# Changing a nanobody against a MaoC/PaaZ domain protein

The target was a MaoC/PaaZ C-terminal domain-containing protein from Bacillaceae.

Target sequence: MSPTSMISHRLIFSKQDIRDYAEVSGDFNPIHLSEKDAKRMGFKACLVHGMLVMGRIGAVCRAQLGIEAFIKDYDIRFQAPVYVESPYELELEMEGHELSFHLYSKAGSSVIKGKTKINTSRMEDHHEW

Starting nanobody, numbered sequentially rather than by an antibody scheme: EVQLVESGGGLVQAGGSLRLSCAASGSTFSILAMGWYRQAPGKQRVVVASIQNDGDTVYSNSVKGRFTISRDNAKNTVYLQMNSLKPEDTAVYYCWLYDGWTGDYWGQGTQVTVSS

This is the structural model for those sequences.
Amino acid sequence: MSPTSMISHRLIFSKQDIRDYAEVSGDFNPIHLSEKDAKRMGFKACLVHGMLVMGRIGAVCRAQLGIEAFIKDYDIRFQAPVYVESPYELELEMEGHELSFHLYSKAGSSVIKGKTKINTSRMEDHHEW
Amino acid sequence: EVQLVESGGGLVQAGGSLRLSCAASGSTFSILAMGWYRQAPGKQRVVVASIQNDGDTVYSNSVKGRFTISRDNAKNTVYLQMNSLKPEDTAVYYCWLYDGWTGDYWGQGTQVTVSS
């Protein structure tokens, strides 16, 4: 997919992923860790931390597209919660120096959509000393 | 950063009504929910009501049928209509907002006092 790259990648966040992220980030908001508290607020289950979702998307971009820097969010919208233990589909589309990404629920509903400018580089073009 | 400003609190007799407002300002990326908590003297802060970005609402059992939460998406403003007020509704009411990316934000609180 030379001038435009479109790939699909499945994502799921485990309860252990959430516990690990809470420890490193210091974000122990019960909405992420207690289903009772999340449901009391009207959510269907515990929510994944937004920053963890974005970190995972960045990692997929690096692994699948060879993108060295997922540099800055500049047009990203969360349209629905990302739930712990639920499967999602991430669609990536790269055109020139612009990456579009879209996260869908298993039912096909839009969850996150975003665009960012990227610095693409290949392994042989990017040597660190 | 998001700032939340509550208004509409005050003193009211039992059986009366009040309407709280909370306006969100600043950089918001993705509001997923807004709502109200309250804290009575010597008690923990507890949820009163929330409204999801799709319009779904949740109420605590103690306020169901008496309170109504609503939202004006164009103004990023949430409202709490409080009817049939009781002395046990006396508390500081806090606006709450959950942003999908950055997490939750809290207002400064507005006092509601219901006299018998």
């Amino acid at each position: 997919m030379s001038p435009t790259s479109m790939i699909s990648h499945r994502l799921i966040f485990s309860k252990q992923d959430i516990r690990d992220y809470a420890e490193v980030s210091g974000d122990f908001n019960p909405i992420h860790l207690s289903e009772k508290d999340a449901k009391r607020m009207g959510f269907k289950a515990c929510l994944v931390h937004g920053m963890l979702v974005m970190g995972r998307i960045g990692a997929v971009c690096r692994a699948q597209l060879g993108i060295e820097a997922f540099i800055k969010d500049y047009d990203i919208r969360f349209q629905a919660p990302v739930y712990v233990e639920s499967p999602y589909e991430l669609e990536l589309e790269m055109e020139g120096h612009e990456l579009s990404f879209h996260l869908y629920s298993k039912a096909g509903s839009s969850v996150i959509k975003g665009k960012t400018k990227i610095n693409t580089s290949r392994m042989e073009d990017h040597h660190e000393w | 950063e998001v700032q939340l400003v509550e208004s509409g609190g005050g003193l009211v007799q039992a059986g009366g009504s009040l309407r709280l407002s909370c306006a969100a300002s600043g950089s918001t990326f993705s509001i997923l929910a807004m709502g109200w908590y309250r804290q009575a003297p010597g008690k923990q802060r507890v949820v009163v009501a929330s409204i999801q970005n799709d319009g779904d609402t949740v109420y605590s059992n103690s306020v169901k049928g008496r309170f109504t939460i609503s939202r004006d998406n164009a103004k990023n403003t949430v409202y709490l209509q409080m009817n049939s007020l009781k002395p046990e509704d006396t508390a500081v009411y806090y606006c709450w907002l959950y942003d999908g990316w950055t997490g939750d934000y809290w207002g400064q609180g507005t006092q509601v006092t219901v006299s018998s």

All structures and shifts in binding described here were computed, and none was checked by experiment.

## Design 1: Leu32Met

Leu32Met, in CDR1, was predicted to diminish binding sharply relative to the starting nanobody, the initial reference. Leucine lay against target Phe78, Ala80 and Pro81, and methionine kept these neighbors while adding Gln79. The contacts did not explain the loss, although a branched, less flexible side chain may suit this nonpolar surface better.

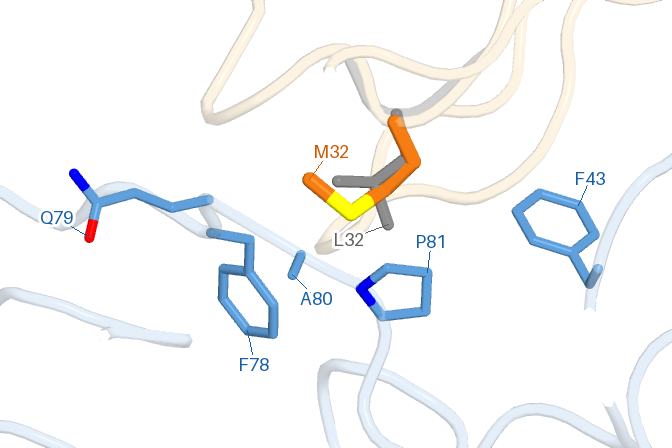
Leu32Met near target Phe78, Gln79, Ala80 and Pro81, with the old side chain in gray, the new one in orange and target residues in blue. The close-ups each come from a single predicted structure, whose polar contacts are dashed; some don't hold up in repeat predictions, and the text doesn't count them.

## Design 2: Trp101Val

Predicted binding was weaker with Trp101Val in CDR3. Tryptophan covered a hydrophobic patch formed by target Met51, Met54, Ile76 and Phe78. Valine reached only Met54 and Phe78, so it was probably too short for the site. The nanobody's framework residue Val47 also lost contact with target Arg40.

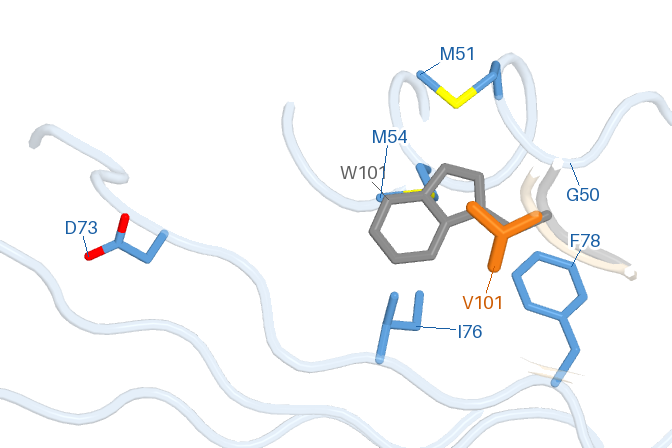
Trp101Val with target Met51, Met54, Ile76 and Phe78.

## Design 3: Phe29Met and Gly100Arg

Together, Phe29Met in CDR1 and Gly100Arg in CDR3 were predicted to impair binding severely. In the reference, Phe29 grazed target Ile76 and Arg77, while Gly100 just reached target Gly50 and Phe78. The new complex could not be modelled reliably. A long, charged arginine might have been hard to accommodate in place of glycine, but neither change was tested alone.

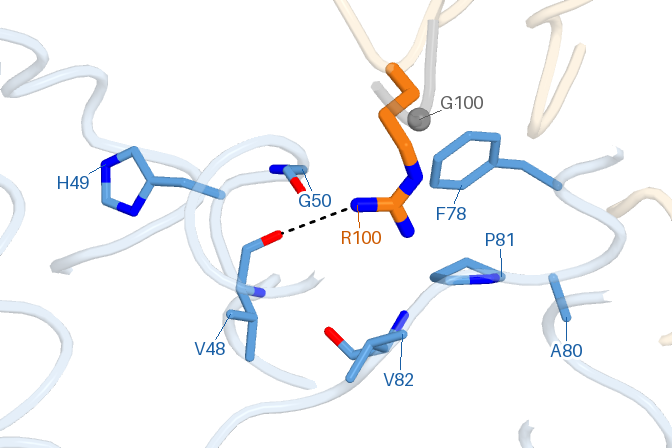
Gly100Arg with target Val48, His49, Gly50 and Phe78.

## Design 4: Trp101Phe

Trp101Phe was predicted to be roughly neutral. The smaller ring gave up target Ile76, kept Met51, Met54 and Phe78, and added Gly50, while the residue's backbone formed a hydrogen bond with that of Met51. Elsewhere, nanobody Val58 lost contact with target Gly42. A single ring appeared sufficient for the hydrophobic patch, but the starting nanobody remained the reference.

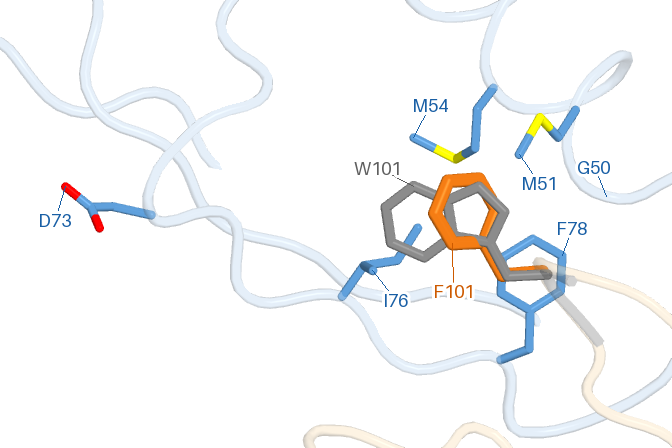
Trp101Phe with target Gly50, Met51, Met54, Ile76 and Phe78.

## Design 5: Val58His and Trp101Phe

Predicted binding was improved when Val58His in CDR2 accompanied Trp101Phe. Phe101 again lay against target Gly50, Met51, Met54 and Phe78, and His58 touched target Gly42 as valine had in the reference.

Because Trp101Phe alone was neutral, the gain probably depended on histidine, whose larger, polar ring may fit this target loop better. Both changes were carried forward in the new reference.

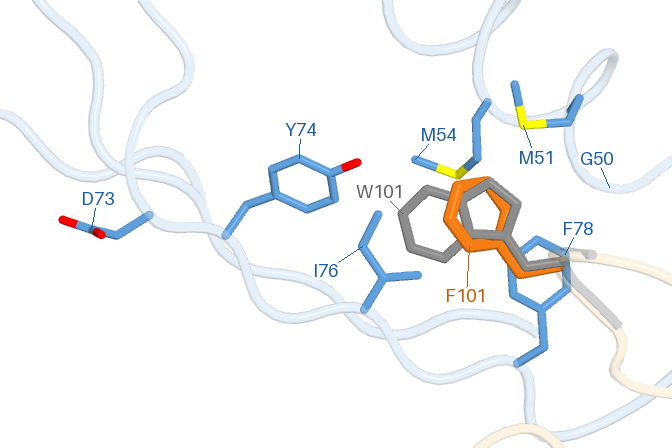
Trp101Phe, here made together with Val58His, near target Gly50, Met51, Met54 and Phe78.

## Design 6: Gly100Leu

Gly100Leu was predicted to be strongly deleterious. Leucine made fuller contact with target Gly50 and Phe78 than glycine had, but the surrounding interface shifted. Nanobody Ser30 lost its hydrogen bond to the Phe78 backbone, Leu32 left target Gln79, and Phe29 moved from target Arg77 to Phe78.

New hydrogen bonds from nanobody Asn53 to the Phe78 backbone and from Tyr98 to target His32 did not compensate. The added bulk may have pushed CDR1 out of its preferred position.

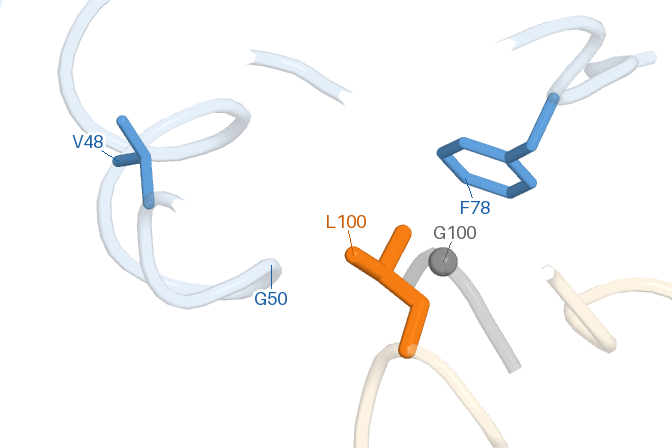
Gly100Leu with target Val48, Gly50 and Phe78.

## Design 7: Gln52Asn and Phe101Leu

With Gln52Asn in CDR2 and Phe101Leu in CDR3, predicted binding was essentially unchanged. Gln52 had hydrogen-bonded to the backbone of target Gly42 and rested against Phe43, whereas the shorter asparagine only brushed Gly42. Leu101 kept target Met51 and Phe78 but lost Gly50 and Met54.

Nanobody Leu32 exchanged target Gln79 for Phe43, Phe29 left target Arg77, and Tyr98 gained a hydrogen bond to target His32. The gains may have offset the losses. Neither change was kept.

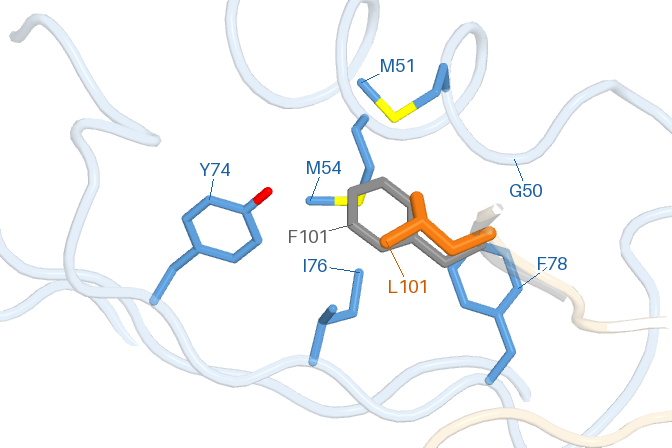
Phe101Leu with target Gly50, Met51, Met54 and Phe78.

## Design 8: Gln52Asn and Thr57Pro

The CDR2 pair Gln52Asn and Thr57Pro was predicted to diminish binding. Asn52 again lacked glutamine's hydrogen bond to target Gly42 and its contact with Phe43, and nanobody Leu32 lost target Gln79. Neither threonine nor proline at position 57 made a lasting target contact.

Since Gln52Asn had been tolerated with a different partner, proline may have strained the CDR2 backbone, though its effect was not isolated.

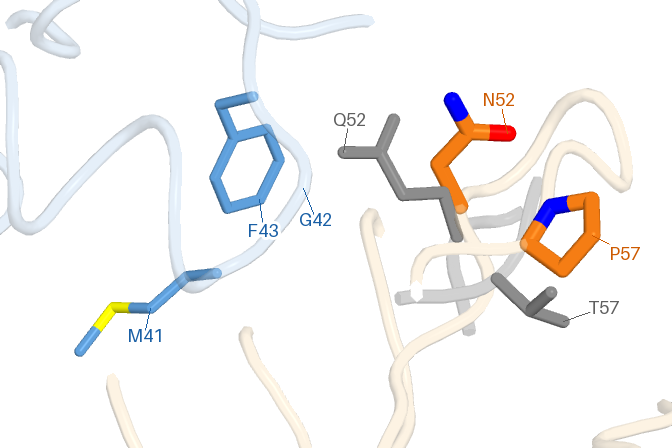
Gln52Asn and Thr57Pro with target Met41, Gly42 and Phe43.

## Design 9: Asn53Asp

Predicted binding was reduced by Asn53Asp in CDR2. Asparagine formed a hydrogen bond to the backbone of target Gln79, whereas aspartate hardly reached that residue. A new backbone hydrogen bond between nanobody Phe29 and target Arg77 did not make up the difference. Aspartate has no side-chain hydrogen bond donor, and its negative charge may have been unfavorable beside the target backbone.

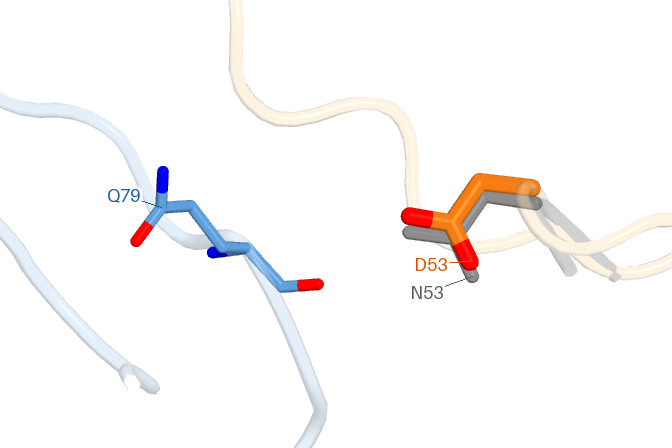
Asn53Asp with target Gln79.

## Design 10: Phe101Tyr

Phe101Tyr left predicted binding about the same and was not adopted. Tyrosine touched the same target residues as phenylalanine: Gly50, Met51, Met54 and Phe78. Its hydroxyl found no hydrogen bond partner on the target, suggesting that the ring did the useful work.

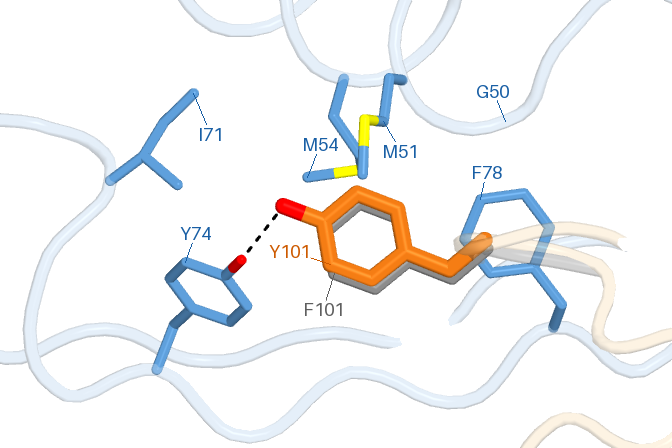
Phe101Tyr with target Gly50, Met51, Met54 and Phe78.

## Design 11: Tyr98Phe

Tyr98Phe, in CDR3, was predicted to impair binding. Both rings lay against target Ile31 and Leu47, so these contacts did not account for the difference. However, Tyr98 had hydrogen-bonded to target His32 in designs 6 and 7. Although that bond was not seen in the reference, removing the hydroxyl may have eliminated a useful, intermittent interaction.

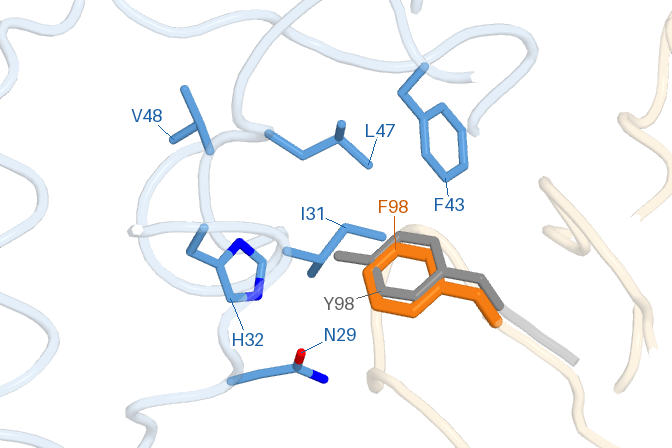
Tyr98Phe with target Ile31, His32 and Leu47.

## Design 12: Ala33Glu

Predicted binding was far weaker after Ala33Glu in CDR1. Both side chains touched target Phe43, but with glutamate present, nanobody Ser50 lost its hydrogen bond to the backbone of target Met41. A larger, charged group against an aromatic ring was probably costly to bury and may have disturbed the neighboring CDR2 contact.

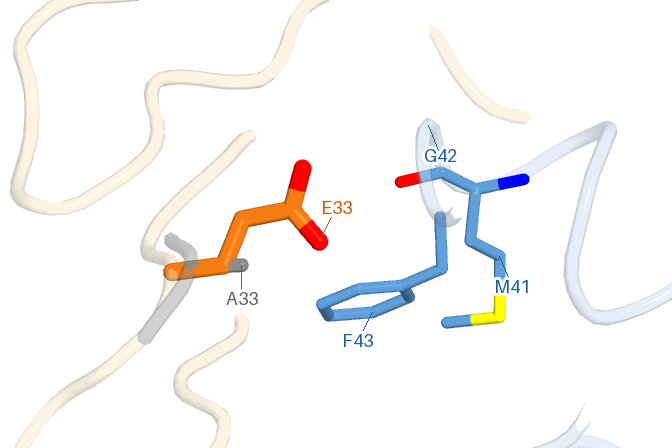
Ala33Glu with target Met41, Gly42 and Phe43.

## Design 13: Asn53Thr and Gly100Ala

The combination of Asn53Thr and Gly100Ala was predicted to be about neutral. Threonine touched target Gln79 without asparagine's hydrogen bond. Ala100 rested against target Phe78 and formed a backbone hydrogen bond with Gly50, both of which glycine had only grazed.

Nanobody His58 gained a hydrogen bond to the backbone of target Arg40, and Tyr98 gained one to target His32. Meanwhile, nanobody Phe29 lost target Arg77, and Leu32 lost Gln79 and Ala80. Position 100 seemed to have room for a methyl group and position 53 for another uncharged residue, although their effects could have cancelled. The reference stayed the same.

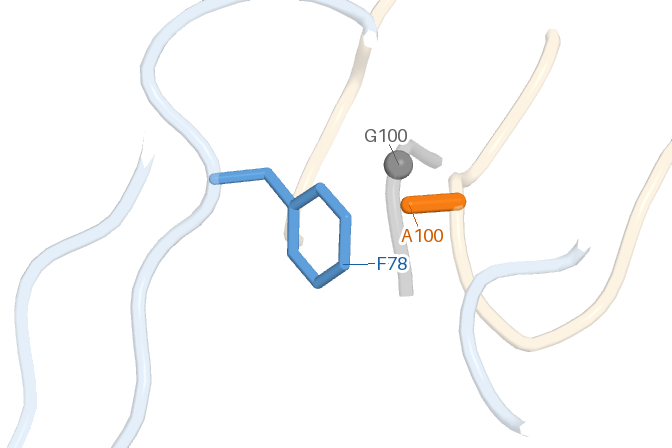
Gly100Ala with target Phe78.

## Design 14: Gln52Arg

Gln52Arg was predicted to boost binding. Like glutamine, arginine hydrogen-bonded to the backbone of target Gly42 and lay against Phe43, and nanobody Leu32 now reached Phe43 too. The gain came despite the nearby positive charge of target Lys44.

Arginine's long chain and flat guanidinium group may have suited both the aromatic ring and the backbone carbonyl. This design became the reference.

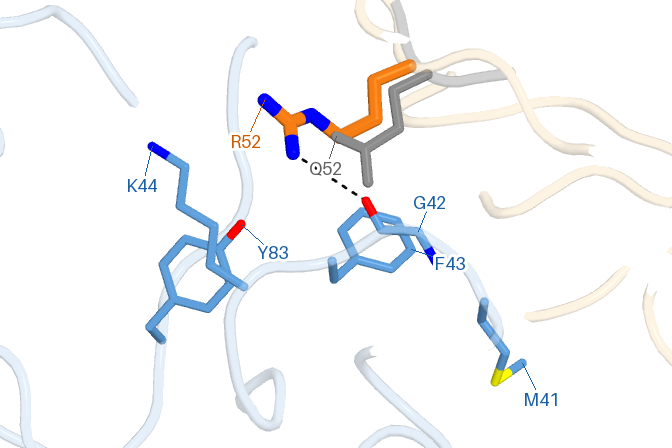
Gln52Arg with target Gly42, Phe43 and Lys44.

## Design 15: Ser30Phe

Ser30Phe, in CDR1, was predicted to be highly deleterious. Serine sat against target Phe78 and hydrogen-bonded to its backbone. With phenylalanine, no dependable binding arrangement emerged, so the cause was uncertain. The ring could not supply serine's side-chain hydrogen bond and may have been too large to sit so close to the target strand.

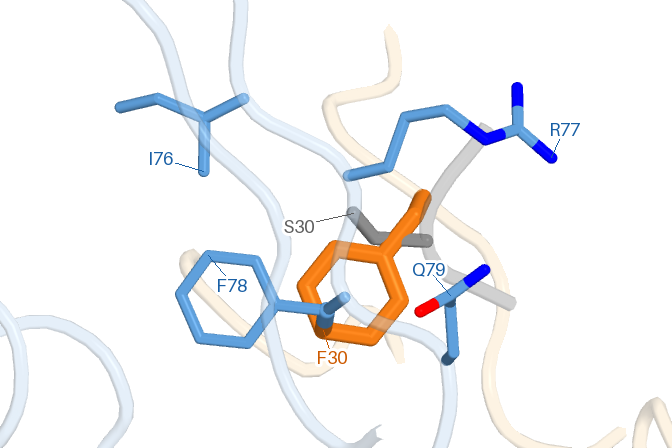
Ser30Phe with target Ile76, Arg77, Phe78 and Gln79.

## The resulting nanobody

Design 14 was the best overall, carrying Gln52Arg, Val58His and Trp101Phe. Its predicted binding was stronger than that of the starting nanobody, and its interface was modelled with confidence.

Final sequence: EVQLVESGGGLVQAGGSLRLSCAASGSTFSILAMGWYRQAPGKQRVVVASIRNDGDTHYSNSVKGRFTISRDNAKNTVYLQMNSLKPEDTAVYYCWLYDGFTGDYWGQGTQVTVSS

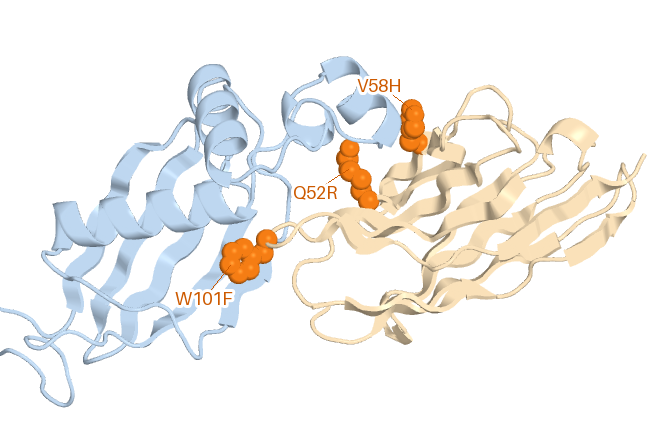
The final complex, with the target in pale blue, the nanobody in pale orange and the side chains that differ from the start as orange spheres.

## What the predictions favor

At the hydrophobic patch around target Met51, Met54 and Phe78, the predictions favored a sizable, largely nonpolar side chain at nanobody position 101. Tryptophan, phenylalanine and tyrosine all served, as did leucine in one paired design, but valine fell short. Neighboring position 100 tolerated glycine or alanine and rejected leucine. Position 98 preferred tyrosine, whose ring met target Ile31 and Leu47 and which hydrogen-bonded to His32 in the final model. Nanobody Asp104 hydrogen-bonded to target Asn29 but was never varied.

Along target residues 40 to 43, the predictions favored polar side chains able to reach the backbone. In the final nanobody, His58 hydrogen-bonded to target Arg40, Ser50 to Met41 and Arg52 to Gly42. Arg52, Leu32 and the small Ala33 also surrounded target Phe43.

Along target residues 78 to 81, the preferred nanobody residues were a small hydrogen-bonding serine at position 30, leucine rather than methionine at 32, and an uncharged polar residue at 53. The main things to avoid were bulk at positions 30 and 100, acidic residues at 33 and 53, loss of the hydroxyl at 98 and, less certainly, proline at 57.